# Minibinder variants against UPF0102 protein HLUCCO07_13535

The target is UPF0102 protein HLUCCO07_13535, from Rhodobacterales.

Target sequence: MTVQDKDKTLDDAIAEPACRSRGRRAHIAGALAEEQVMRHYAARGLRVVHRRWRGSRGEIDLVLRDGDAVVFVEVKSAPTHARAIESLRPAQAGRIRSAAQEFLGGELRGELTEMRLDVALVDGRGVVEVLENALADF

Starting binder sequence: MKVNFNGHEVELPDDVELVARKAIRLDDRPAVLVLLRSSDGDEKLMHAPADDEEGVYFYLNGLKLRITVDKDLNVTAREVD

Structure prediction before any mutation:
Amino acid sequence: MTVQDKDKTLDDAIAEPACRSRGRRAHIAGALAEEQVMRHYAARGLRVVHRRWRGSRGEIDLVLRDGDAVVFVEVKSAPTHARAIESLRPAQAGRIRSAAQEFLGGELRGELTEMRLDVALVDGRGVVEVLENALADF
Amino acid sequence: MKVNFNGHEVELPDDVELVARKAIRLDDRPAVLVLLRSSDGDEKLMHAPADDEEGVYFYLNGLKLRITVDKDLNVTAREVD
């Protein structure tokens, strides 16, 4: 009599959603904030080239083009813009800059490519504020 | 000590360096984003609203500091007790 085998199959199906619950929520919330930021830049004529680009030196939330220039964006979301900017760390800025330089290594003009390192802040209402080139000096 | 940083006065304790500053607007109000570095190499990235007498308190390498930004975006950071 193998009644126990049927119960294990049901438990396995339920466990899959639970074991990824926190990671999935962070992905969904991050994806919504990224979508709001993408719309902000698109309204200003920039074109998204990559989302969540992964290099060996780090991950970049958004990569966009403004003509021949490349704009790298770190997206921060919180209930207020002030809270969002408080989550930015100097070490994170350095890793993003290193990843951006890795990306530029594959560009036609290499290190001569015009580039900008933006921070985009999304508040609880979905309002986007961009700190242009905020990570360049870090 | 006082320094001129791209046309703005910055006053800091002797063992604190301003690495970078950027004028920003948050919620339609002016502020300054700053990166400070202590002599031991510790760094602090933060913002402070312009024209705010209360300023922002923070710690850098065990020092308690207060940063204020005036209406002309000049930055002052001072150690507090």

All structures and effects on binding here are computed, not measured, and reflect how a structure prediction model judges the interface.

## 1. Leu35Arg and Leu63Arg

In the starting binder, the first baseline, strand residue Leu35 rests against target Pro90 and Phe138, while binder Leu63 makes no lasting contact. Does swapping both for arginine tend to improve or spoil predicted binding?

Result: It seems to do neither, and the baseline stays. Arg35 keeps both contacts and hydrogen-bonds to the backbone of target Phe138, but lies near target Arg97, so repulsion may offset the new bond. Binder Arg63 does not engage the target.

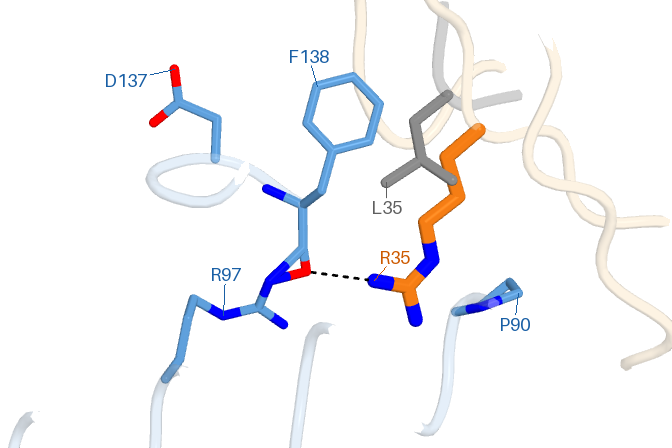
Leu35Arg beside target Pro90, Arg97, Asp137 and Phe138, with the old side chain gray, the new one orange and target residues blue. Throughout, dashed lines are the polar contacts of just the one model drawn; the description keeps to bonds found in a majority of the models.

## 2. Leu26Ile and Leu33Gln

On neighboring binder strands, Leu26 grazes target His81, Ile85, Leu121 and Glu129, and Leu33 lies against target Ile85 and Phe138. In which direction do these swaps shift predicted affinity?

Result: Upward; this variant becomes the baseline. The binder repositions, with Ile26 against target Glu129 and Leu131. Gln33 touches target Ala134 and Phe138 and hydrogen-bonds to the Ala134 backbone.

Binder Lys22 and Arg25 gain hydrogen bonds to the target backbone at Ala136 and Glu132, respectively. Binder Asp27 trades its bonds to target His81 and Glu129 for one to His40, escaping the like charge of Glu129. This comparison alone cannot divide the credit between the swaps.

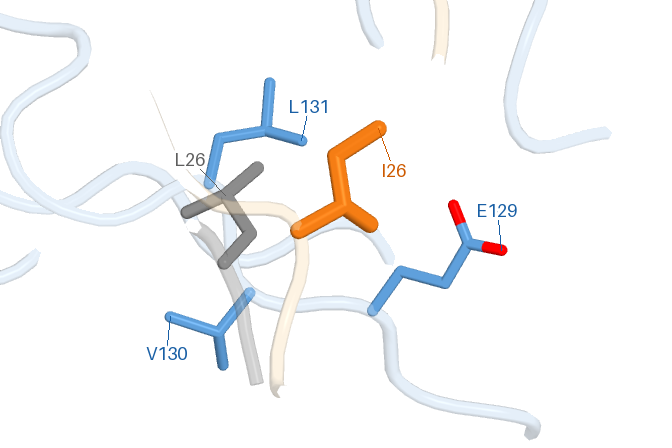
Leu26Ile beside target Glu129, Val130 and Leu131, with the old binder overlaid on the new pose.

## 3. Ile24Val

Binder Ile24, on a strand, only brushes target Leu131, Glu132 and Asn133. Assume valine is introduced. Is binding predicted to drop?

Result: Yes, sharply, and the baseline is kept. The variant cannot be placed on the target with confidence. Valine is just one carbon smaller, and the light contacts of isoleucine do not explain so large an effect.

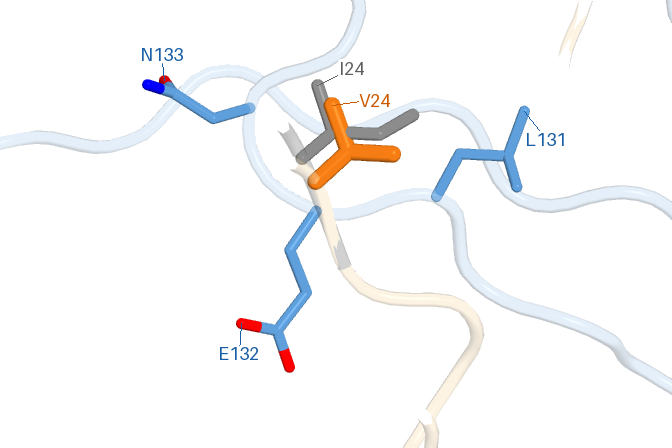
Ile24Val beside target Leu131, Glu132 and Asn133.

## 4. Gln33Leu

Binder Gln33 touches target Ala134 and Phe138 and bonds to the Ala134 backbone. Does restoring leucine, with binder Ile26 retained, tend to improve or spoil predicted binding?

Result: It tends to spoil it, so Gln33 stays. Leucine returns to target Ile85 and Phe138, and the binder shifts. Its residues 24 and 26 gain packing, but its Lys22 and Arg25 lose their bonds to the target backbone. The glutamine amide probably holds the binder where those bonds can form, which a hydrocarbon side chain cannot do.

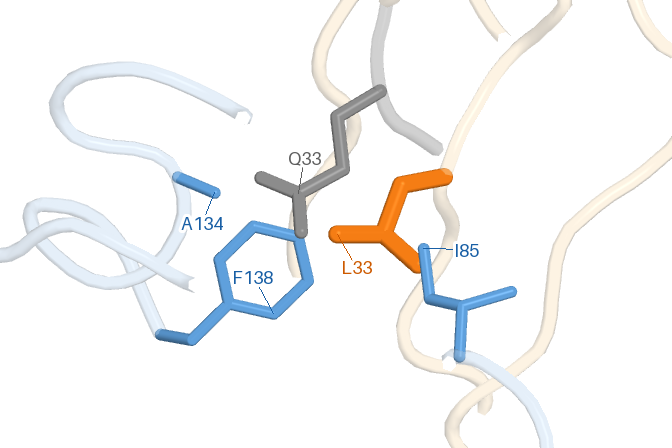
Gln33Leu beside target Ile85, Ala134 and Phe138.

## 5. Leu45Val and His47Trp

Along one binder strand, Leu45 meets target Leu88, Pro90 and Phe138, and His47 meets target Ile85 and Leu131. Which way is affinity expected to move with valine and tryptophan in their places?

Result: Downward; the baseline stands. The shorter Val45 reaches only target Pro90, while Trp47 keeps the histidine's partners and adds target Leu121. Lost hydrophobic contact at position 45 is a plausible cause, though the bulky tryptophan may also contribute.

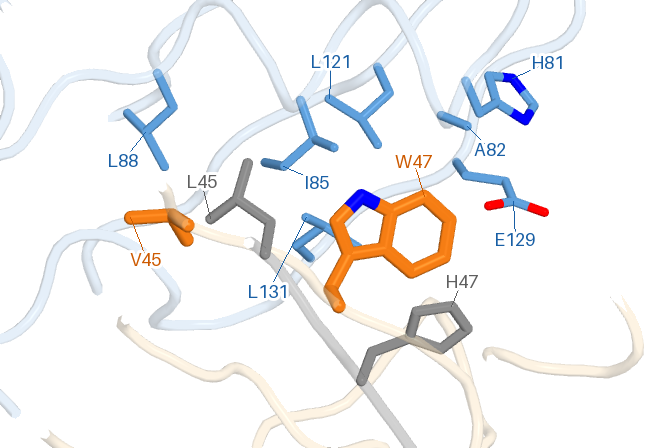
His47Trp and Leu45Val near target Ile85, Leu88, Leu121 and Leu131, with the old binder overlaid on the new pose.

## 6. Leu45Phe

Binder Leu45 sits against the nonpolar patch of target Leu88, Pro90 and Phe138. Suppose phenylalanine replaces it. Is binding predicted to drop?

Result: No, it is predicted to rise, and Phe45 joins the baseline. The ring keeps those partners and also reaches target Ala93. Binder Leu35 gains contact with target Pro90, and binder Phe58 with target Ala82. A larger, aromatic side chain probably covers this patch more fully.

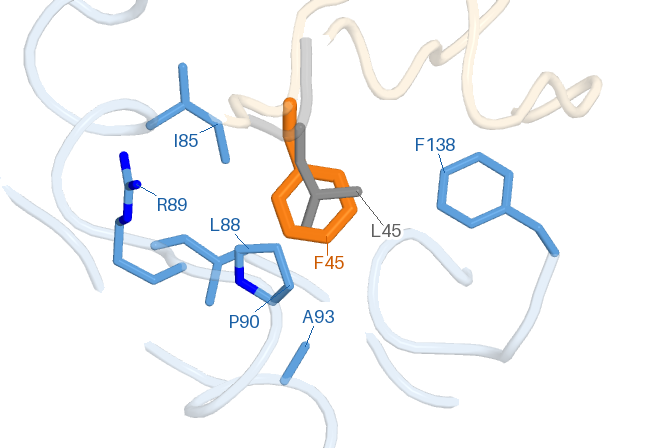
Leu45Phe among target Ile85, Leu88, Arg89, Pro90, Ala93 and Phe138.

## 7. Arg21Met and Glu43Arg

On the binder's strands, Arg21 skims target Phe138, and Glu43 makes a backbone hydrogen bond to target Arg89. Does this pair of swaps tend to improve or spoil modelled binding?

Result: It spoils it greatly, leaving the baseline unchanged. No reliable bound arrangement emerges. Reversing a negative charge near target Arg89 could cause repulsion, but that cannot be separated from the effect of binder Met21.

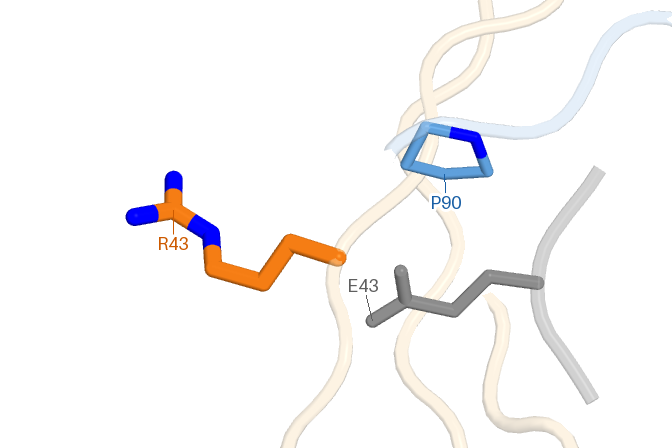
Glu43Arg near target Pro90, with the variant overlaid on the earlier design's pose.

## 8. Asp28Gly

Binder Asp28 lies in a loop and has no persistent target contact. In which direction does glycine shift predicted affinity?

Result: Upward; Gly28 is carried into the baseline. It forms a backbone hydrogen bond to target Glu132, and binder Asp27 now nestles against target Val130. Elsewhere, target Arg89 loses both its bond with binder Glu43 and its closeness to the like charge of binder Lys44. Glycine's flexibility and lack of charge may let the loop approach the acidic Glu132.

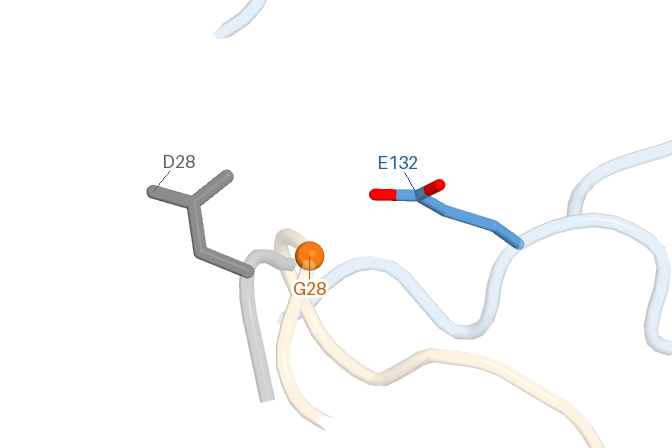
Asp28Gly beside target Glu132.

## 9. Ile24Arg and Asp27Thr

Binder Ile24 lightly contacts target Leu131, Glu132 and Asn133. In the binder loop, Asp27 hydrogen-bonds to target His40 and to the backbone of target Val130, against which it also rests. With both swaps introduced, is binding predicted to drop?

Result: Yes, steeply; the baseline holds. The model finds no convincing placement. Threonine may fail to reproduce the aspartate's bonds, but position 24 is sensitive even to valine, so either swap could be responsible.

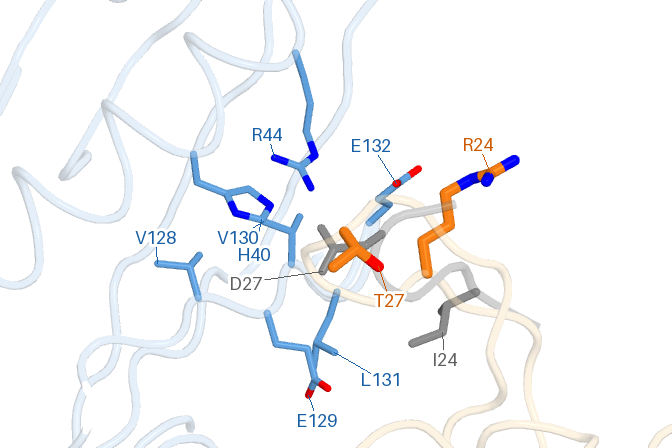
Asp27Thr and Ile24Arg near target His40, Val130, Leu131 and Glu132, with the variant overlaid on the earlier design's pose.

## 10. Tyr59Asn

Binder Tyr59, on a strand, makes glancing contact with Glu86 on a target helix. Does asparagine tend to improve or spoil predicted binding?

Result: It seems to do neither, and the baseline keeps tyrosine. Asn59 touches Glu86 just as lightly, suggesting that the ring adds little to the interface.

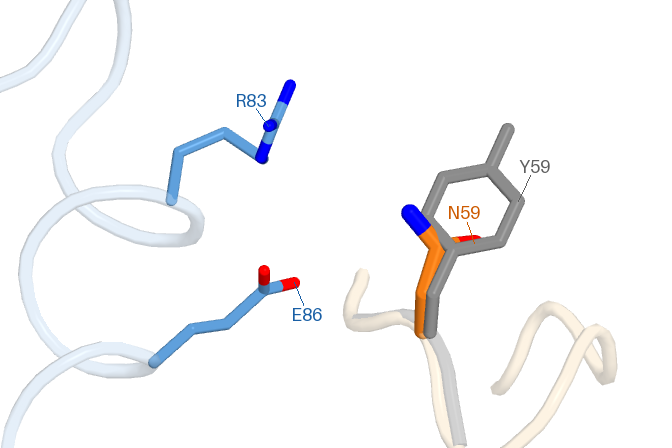
Tyr59Asn beside target Arg83 and Glu86.

## 11. His47Asn

Binder His47 spans Ile85 on a target helix and Leu131 on a target strand. Which way does asparagine move computed affinity?

Result: Far downward, so His47 remains. Asn47 still meets Leu131 but loses Ile85. Although asparagine can mimic some of histidine's hydrogen bonding, it probably offers too little surface to bridge these hydrophobic residues.

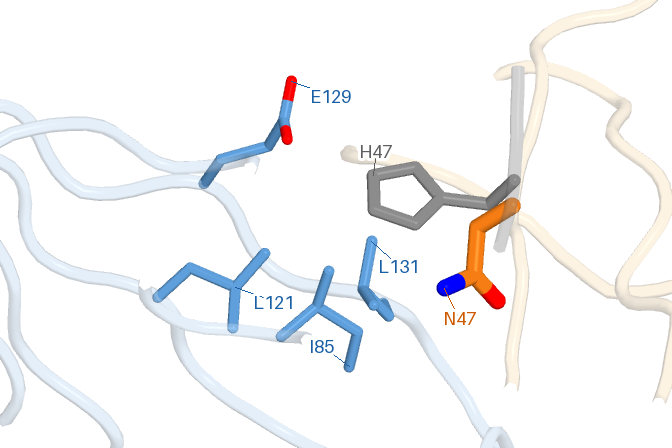
His47Asn beside target Ile85, Leu121, Glu129 and Leu131.

## 12. Lys22Gly

From a binder strand, Lys22 lies along target Ala134 and Phe138 and hydrogen-bonds to the target backbone at Asn133 and Ala136. Assume glycine takes its place. Is binding predicted to drop?

Result: Yes, by a large margin, and the baseline is retained. Gly22 has no lasting contact and the binder shifts, its loop losing the bonds to target His40 and Glu132 and the packing against Val130. Lysine's long chain and terminal amine appear to anchor the target's terminal loop; glycine may also weaken the binder strand.

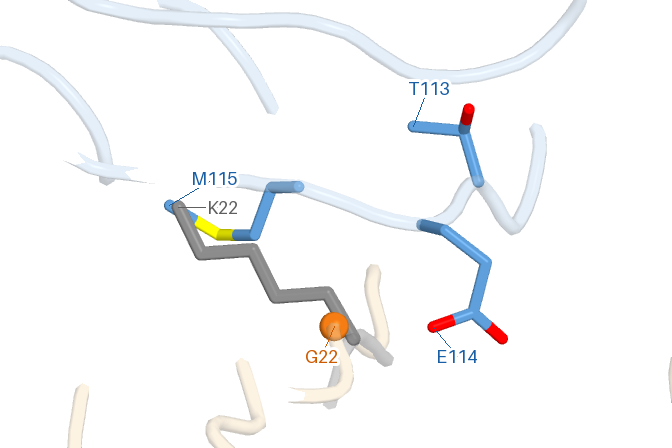
Lys22Gly with target Thr113, Glu114 and Met115, the old binder overlaid on the new pose.

## 13. Gln33His

Binder Gln33 bonds to the backbone of target Ala134 and contacts both that residue and target Phe138. Does histidine tend to improve or spoil predicted binding?

Result: It tends to spoil it; glutamine stays. His33 keeps the packing but lacks the bond, and binder Lys22 loses contact with Ala134. Gains between binder Ile24 and target Leu131, and between binder His47 and target Glu129, apparently do not compensate. As with leucine, the missing backbone bond is a likely cause.

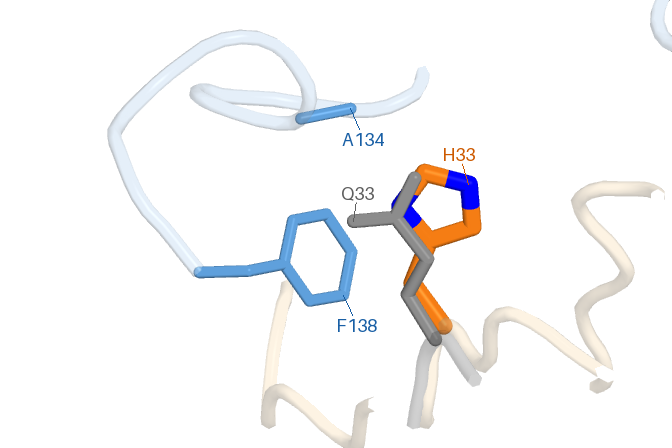
Gln33His beside target Ala134 and Phe138.

## 14. Ala20Ser

Binder Ala20, on a strand, sits against target Phe138. In which direction does serine shift predicted affinity?

Result: Downward; the baseline keeps alanine. Ser20 still contacts Phe138, but binder Gln33 and Phe45 no longer do. A polar hydroxyl may disturb how the target's ring settles among these residues.

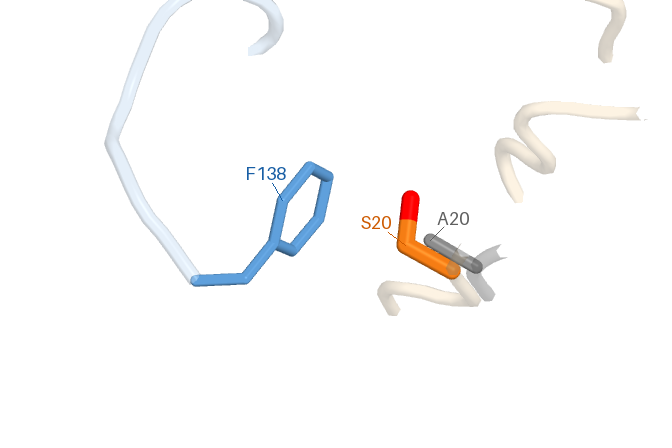
Ala20Ser beside target Phe138.

## 15. Lys22Ser and Tyr57Glu

Binder Lys22 bonds to the target backbone at Asn133 and Ala136 and contacts Ala134 and Phe138. On another strand, binder Tyr57 just reaches target Ala82. If both swaps are made, is binding predicted to drop?

Result: Yes, severely, and neither is kept. The model yields no dependable complex. Serine is probably too short to replace lysine, consistent with the glycine variant, although the new charge at position 57 may also matter.

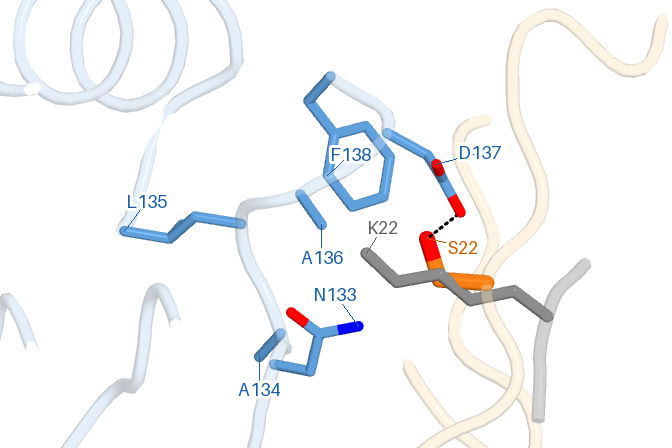
Lys22Ser beside target residues Asn133 through Phe138.

## 16. Ala20Trp

Binder Ala20 offers a methyl group to target Phe138. Does an aromatic tryptophan there tend to improve or spoil predicted binding?

Result: It spoils it greatly, so the baseline stands. Trp20 only grazes Phe138, and binder Lys22 loses contact with target Ala134. The indole probably does not fit; together with the serine variant, this suggests a space suited to something small and nonpolar.

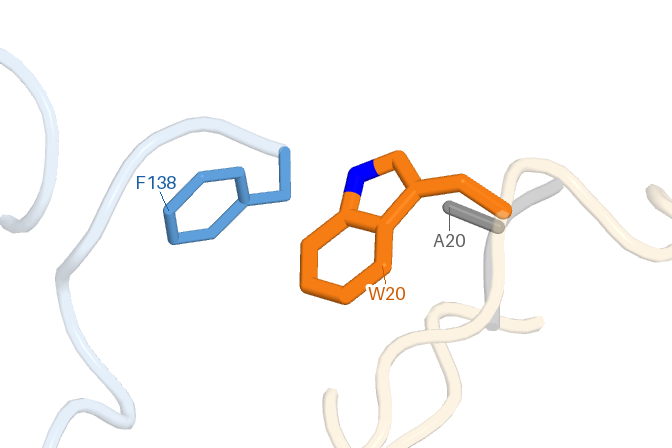
Ala20Trp beside target Phe138.

## The best design and what the target wants

The best design carries Leu26Ile, Asp28Gly, Leu33Gln and Leu45Phe. Its interface is confidently modelled, and it is predicted to bind far better than the start.

Final binder sequence: MKVNFNGHEVELPDDVELVARKAIRIDGRPAVQVLLRSSDGDEKFMHAPADDEEGVYFYLNGLKLRITVDKDLNVTAREVD

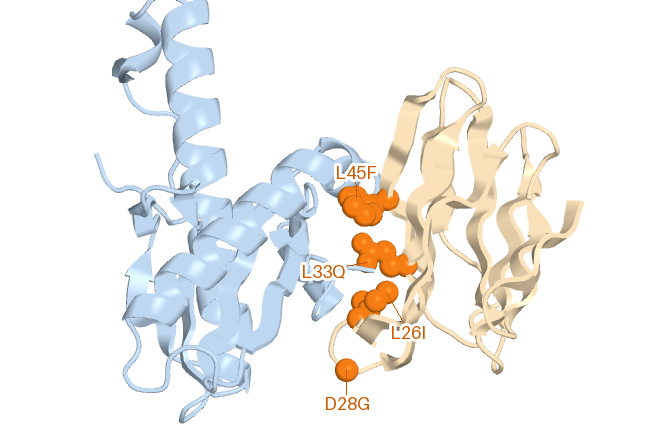
The final complex, with the target pale blue, the binder pale orange and the side chains that differ from the start as orange spheres.

The predictions favor a binder that hydrogen-bonds to the target backbone between Val130 and Ala136. On the binder, that means a long amine-bearing side chain at Lys22 and an amide at Gln33, supported by backbone bonds from Arg25, Asp27 and a flexible Gly28. Asp27 also reaches target His40.

They also favor well-fitted packing. Target Phe138 is met by the binder's small Ala20, its Leu35 and its aromatic Phe45, which extends over target Leu88 and Pro90. A ring at binder His47 bridges target Ile85 and Leu131, with binder Ile26 also against Leu131.

The predictions argue against shortening binder Lys22, losing the hydrogen bond at 33, shrinking 47, or adding polarity or bulk at 20. Binder Ile24 is best kept despite its light contacts, whereas asparagine at 59 and the paired arginines at 35 and 63 make little predicted difference.